A tyrosine lay amid the helices of the binding site on this target, a CHASE3 domain-containing protein from Crocosphaera watsonii. The starting design, a 63-residue minibinder, ran its second helix across it.

Target: MWNNLKLRQKILTGYSVPMVIFLLTAIYGASAVRKVRQTFNEIERVKTVLETSHDMELASSGMIRSARGFVATKDMAFVDEYSLEKEKFENALSFLQGENGVKVEEQKQRLKAIGDINHKYEKLAERMIALVQQGKNCRSGTNY

Starting binder: SELEAIAAAAIKVAEEIDPDGPDDLEDALSDESEAWFVLQLLIRVFILNDRERLAEPLPPPDQ

A model of the two together, with the target as the first chain:
Amino acid sequence: MWNNLKLRQKILTGYSVPMVIFLLTAIYGASAVRKVRQTFNEIERVKTVLETSHDMELASSGMIRSARGFVATKDMAFVDEYSLEKEKFENALSFLQGENGVKVEEQKQRLKAIGDINHKYEKLAERMIALVQQGKNCRSGTNY
Amino acid sequence: SELEAIAAAAIKVAEEIDPDGPDDLEDALSDESEAWFVLQLLIRVFILNDRERLAEPLPPPDQ
Repeated sequence: MWNNLKLRQKILTGYSVPMVIFLLTAIYGASAVRKVRQTFNEIERVKTVLETSHDMELASSGMIRSARGFVATKDMAFVDEYSLEKEKFENALSFLQGENGVKVEEQKQRLKAIGDINHKYEKLAERMIALVQQGKNCRSGTNY
Repeated sequence: SELEAIAAAAIKVAEEIDPDGPDDLEDALSDESEAWFVLQLLIRVFILNDRERLAEPLPPPDQ
């Protein structure tokens, strides 16, 4: 039916203008949502970096506390705690050095220096633990 | 730049620590304390510098 074709053309024309307006509105809306999402993600990254930095600091305190606890008491529970705090430190450092961590080059260089000194600290703490284990039950020629 | 000078001094102190050097507990304890102190100083410098960046206003959105 020719009238049906004209009616279909009128319906298609009548829907085209609102459809184009709706599509343009959706494109602008999606662009705005993307910008808001990008800003929110950056704020969350910065917040997480700060929280993880404090976790790293707390873990370093936990490492020396537990290592010294073992030296003082010879209780192996402190060696277990030391290992846990070491893992926490290394995970925090790894996160801060990773893709979702710090982005400023100077801060990356500071993290590298932190990693280098932490490696030295861990070797010293573990040597201290090993020396106590080798002198097990505080044996010595002088007996103290 | 003052933070950088503190960090550089701390790194210099840490360079003289030999982690394989101590053969007795007293030396190991002393070197461990020195290394830990340097580590704390470097972490504090890192955190303080990061907080200064957080205090800066965000740039305006692209417009």

That tyrosine, the target's Y121, met binder residues E32, A35 and W36. All structures and binding outcomes here were computed, and none was measured. Each mutant was built on the incumbent, the best design so far, and compared with it.

## Mutant 1: position 4

My read on E4D was a probable gain in predicted affinity. In the binder's first helix, E4 had sat near a like charge, the target's E106. The shorter aspartate formed a salt bridge with target R110, a plausible source of the gain. This became the incumbent.

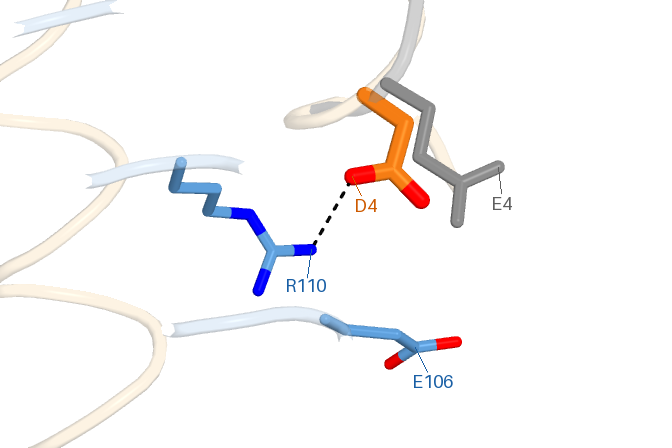
E4D beside E106 and R110, with the old side chain gray, the new one orange and target residues blue. Only one of the repeated predictions is pictured each time, with dashes for its possible hydrogen bonds; only those that persist from model to model count as bonds in the text.

## Mutant 2: position 39

Following L39K, the binder was predicted to bind far more weakly. This second-helix leucine had nestled against the target's F89, I114, I117 and N118. With lysine, no reliable complex emerged, probably because burying a charge in that largely greasy patch is costly.

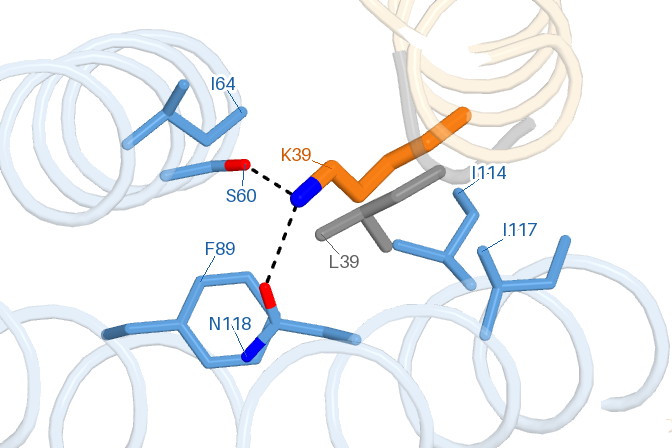
L39K with target F89, I114, I117 and N118.

## Mutant 3: positions 4 and 35

Computed for D4S/A35S: much weaker binding, with no trustworthy placement of the binder. Serine at 4 removed the charge that paired with target R110, while serine at 35 put a hydroxyl where alanine had touched target Y121. Either could have been responsible.

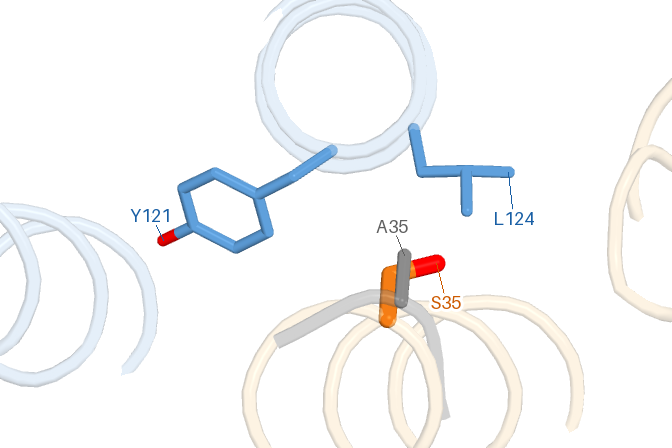
A35S near target Y121 and L124.

## Mutant 4: positions 28 and 50

For A28V/D50T, the prediction read as a gain in affinity. In the second helix, A28 had reached only the target's M128, whereas valine also met L124 and R127. Binder D50 had grazed the surface, but threonine rested against target L50 and hydrogen-bonded to Q107. Both plausibly improved the fit, and the pair entered the incumbent.

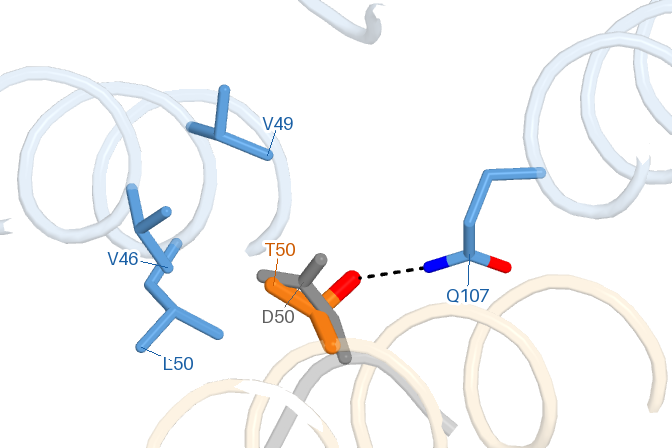
D50T among target V46, V49, L50 and Q107.

## Mutant 5: positions 22 and 44

With P22A/R44L, the binder was expected to hold about as strongly as before. Alanine kept the loop's backbone hydrogen bond to target R127, which needs no particular side chain. Leucine gave up R44's salt bridge to target E57, suggesting that this pairing was dispensable. The incumbent stayed.

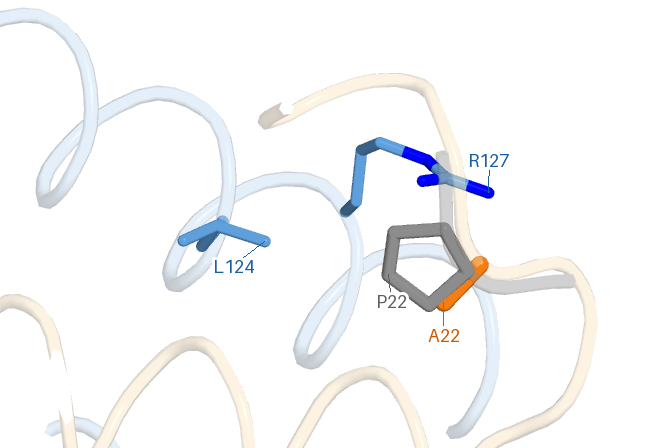
P22A near target L124 and R127.

## Mutant 6: positions 21, 29 and 49

G21E/L29M/N49Q computed as tighter binding. Loop position 21 still only brushed target R127. The long, flexible methionine kept leucine's contacts with target R68 and M128 and extended to V71 and C138. Glutamine hydrogen-bonded to target R110, which asparagine had simply leaned against. No single change could claim the credit, and all three joined the incumbent.

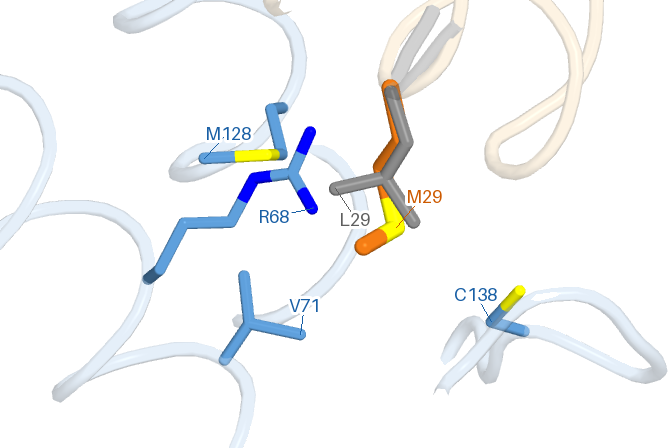
L29M with target R68, V71, M128 and C138.

## Mutant 7: position 38

My read on V38W was probably no real difference in predicted affinity. The second-helix valine had touched target I117, while tryptophan found no lasting partner, so its bulk apparently went unused. The change was not kept.

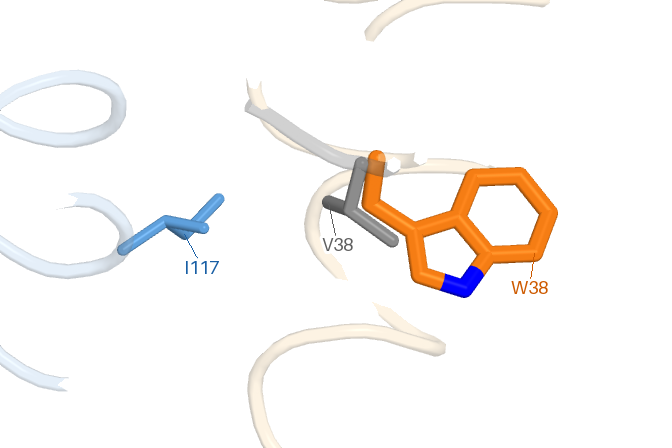
V38W beside target I117.

## Mutant 8: position 38

Following V38F, modelled binding was about as strong as before. Phenylalanine also let go of target I117, suggesting that valine's contact contributed little. The incumbent stood.

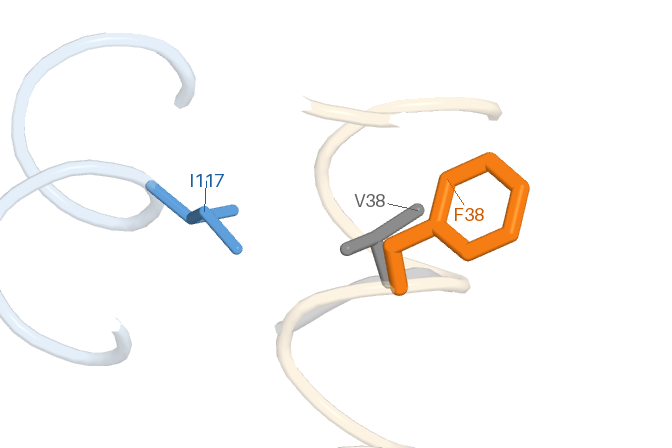
V38F beside target I117.

## Mutant 9: positions 26, 38 and 42

Computed for E26H/V38A/L42V: essentially unaltered binding. Histidine lost E26's contacts with target C138 and S140, including a hydrogen bond to the latter, and alanine lost I117. Position 42 traded target A113 for R110 and I114, remaining a hydrophobic contact. None was carried forward.

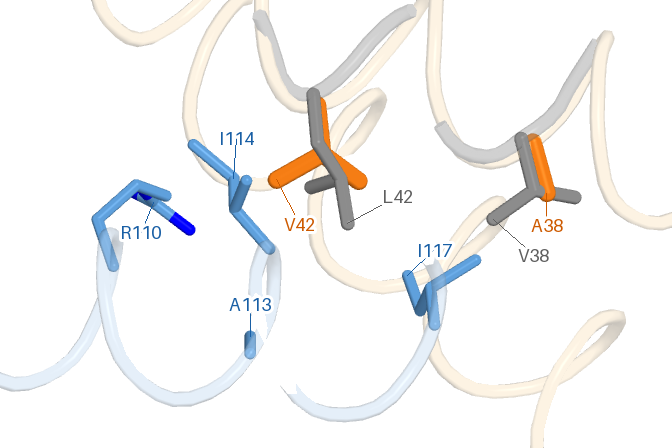
L42V and V38A with target R110, A113, I114 and I117.

## Mutant 10: positions 20, 38 and 49

D20N/V38A/Q49K looked like no real difference in predicted affinity. Asparagine dropped the loop's salt bridge to target K123, alanine again left I117, and lysine replaced the hydrogen bond to target R110 with a like-charge neighbour. The contacts did not readily explain this tolerance. The incumbent remained.

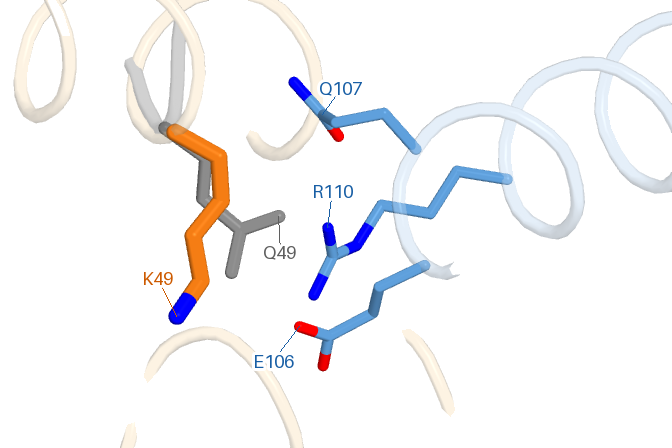
Q49K near target E106, Q107 and R110.

## Mutant 11: positions 38 and 39

After V38E/L39Q, the binder was predicted to bind more weakly. Glutamate still touched target I117. Glutamine kept leucine's target neighbours F89, I117 and N118 and added hydrogen bonds to S60 and N118. Those bonds may not have repaid the cost of burying a polar group, which would fit L39K, though the new charge at 38 could also have hurt.

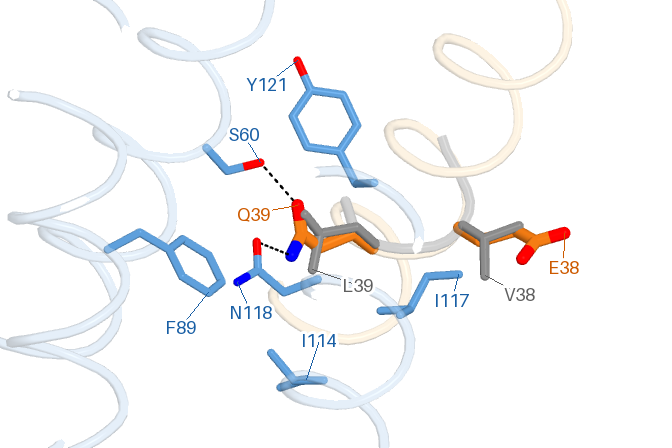
L39Q and V38E with target S60, F89, I117 and N118.

## Mutant 12: positions 19, 46 and 53

P19W/F46H/R53I computed as far weaker binding. Binder F46 had filled a pocket lined by the target's V49, S53, V102, Q107, L111 and I114. The more polar histidine kept only L111 and a hydrogen bond to S53. In the loop, tryptophan lost proline's contact with target K123 and backbone bond to R127. Isoleucine reached target V46, where arginine had made only glancing contacts elsewhere. Pocket and loop were both plausible culprits.

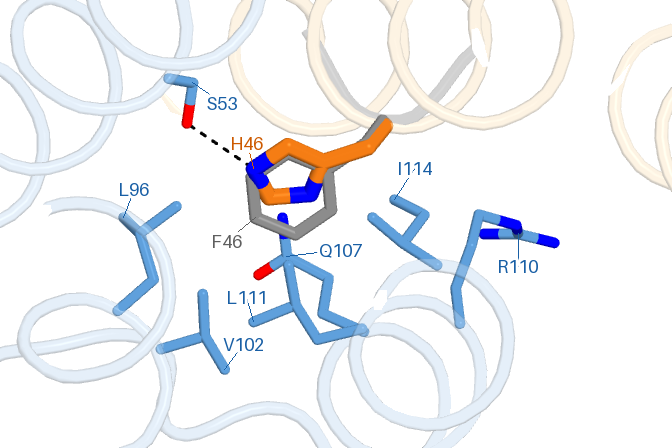
F46H among target S53, V102, Q107, L111 and I114.

## Mutant 13: positions 44 and 51

My read on R44K/R51E was probably no shift in predicted affinity. Lysine preserved the salt bridge to target E57. Glutamate lost R51's hydrogen bond to target H54 but stayed against target L50, so that bond seemed to matter little. Neither change was adopted.

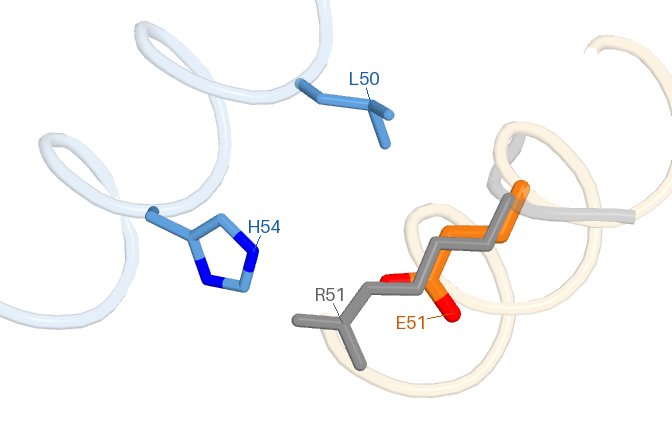
R51E beside target L50 and H54.

## Mutant 14: positions 19 and 42

Following P19N/L42E, expected binding was much weaker. Proline had lain against the target's K120, K123 and L124, while asparagine held nothing consistently. Glutamate left target A113 and formed a salt bridge with R110, but also sat against hydrophobic I114 and I117. A looser loop, a partly buried charge or both might explain the drop.

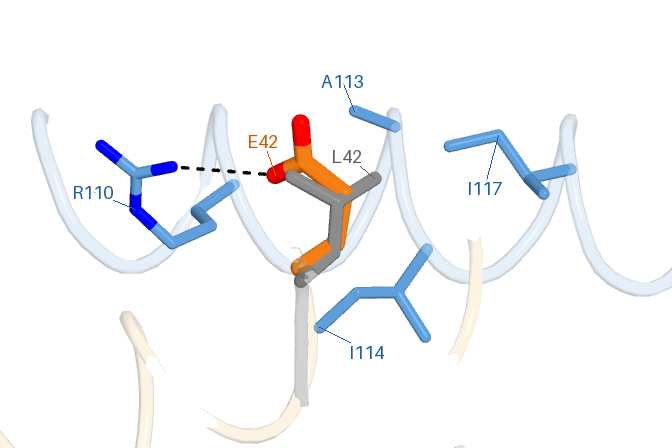
L42E with target R110, A113, I114 and I117.

## Mutant 15: positions 14, 17 and 38

Computed for A14L/I17L/V38I: much weaker binding. In the first helix, L14 kept alanine's contact with target I117 and backbone bond to K120, and now pressed against K120 too. L17 lost isoleucine's hold on K120, and binder P19 slipped off K120 and K123. Position 38 still met target I117. Extra bulk at 14 may have displaced the loop, but this was not tested alone.

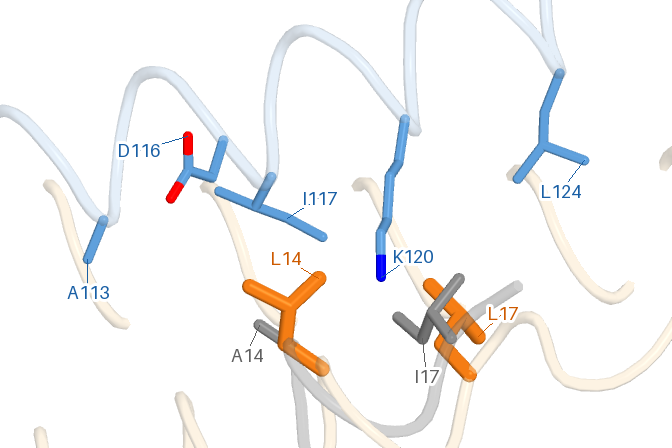
A14L and I17L near target I117, K120 and L124.

## Mutant 16: positions 14 and 43

A14D/I43W read as a large loss in predicted affinity, with no dependable binding mode. A14 had sat against target I117, and I43 among target M56, E57, F89 and I114. A charge at the former or a bulky ring at the latter could have spoiled the fit.

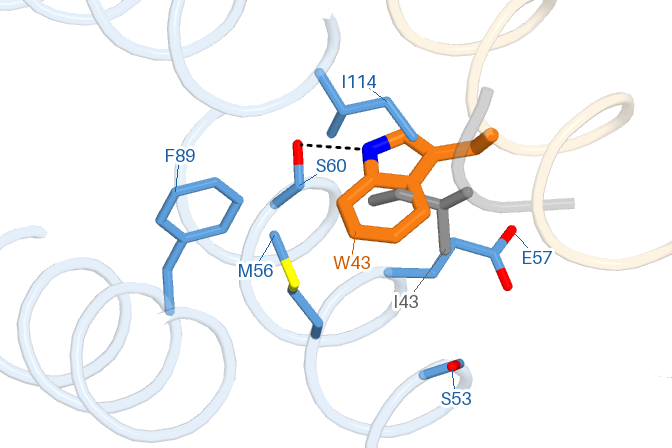
I43W with target M56, E57, F89 and I114.

## What this target wants

The best design was mutant 6, carrying E4D/G21E/A28V/L29M/N49Q/D50T. Its interface was modelled with confidence, and its predicted binding was far better than the starting design's.

Final binder: SELDAIAAAAIKVAEEIDPDEPDDLEDVMSDESEAWFVLQLLIRVFILQTRERLAEPLPPPDQ

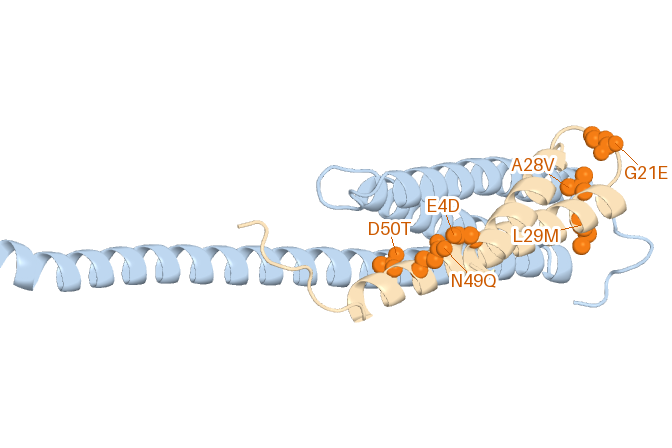
The final complex, with the target pale blue, the binder pale orange and side chains that differ from the start as orange spheres.

The predictions favored a hydrophobic face on the binder's second helix, with L39 and I43 against target F89 and F46 in the pocket by L111. Only L39 was tested alone. Binder E32 and W36 flanked target Y121 but were never varied.

Around that core, the favored designs had aspartate at 4 to pair with target R110, valine at 28 and methionine at 29 around target M128, and neutral polar side chains at 49 and 50 for target R110 and Q107. They also kept small alanines at 14 and 35, isoleucine at 17 and proline at 19. Binder positions 22, 26, 38, 44 and 51 appeared more forgiving.

The clearest thing to avoid was a charge at 39. Mutants with polar groups at 42 or 46, extra bulk at 14 or 43, or a replacement for P19 also fared poorly in the predictions, though always alongside other changes.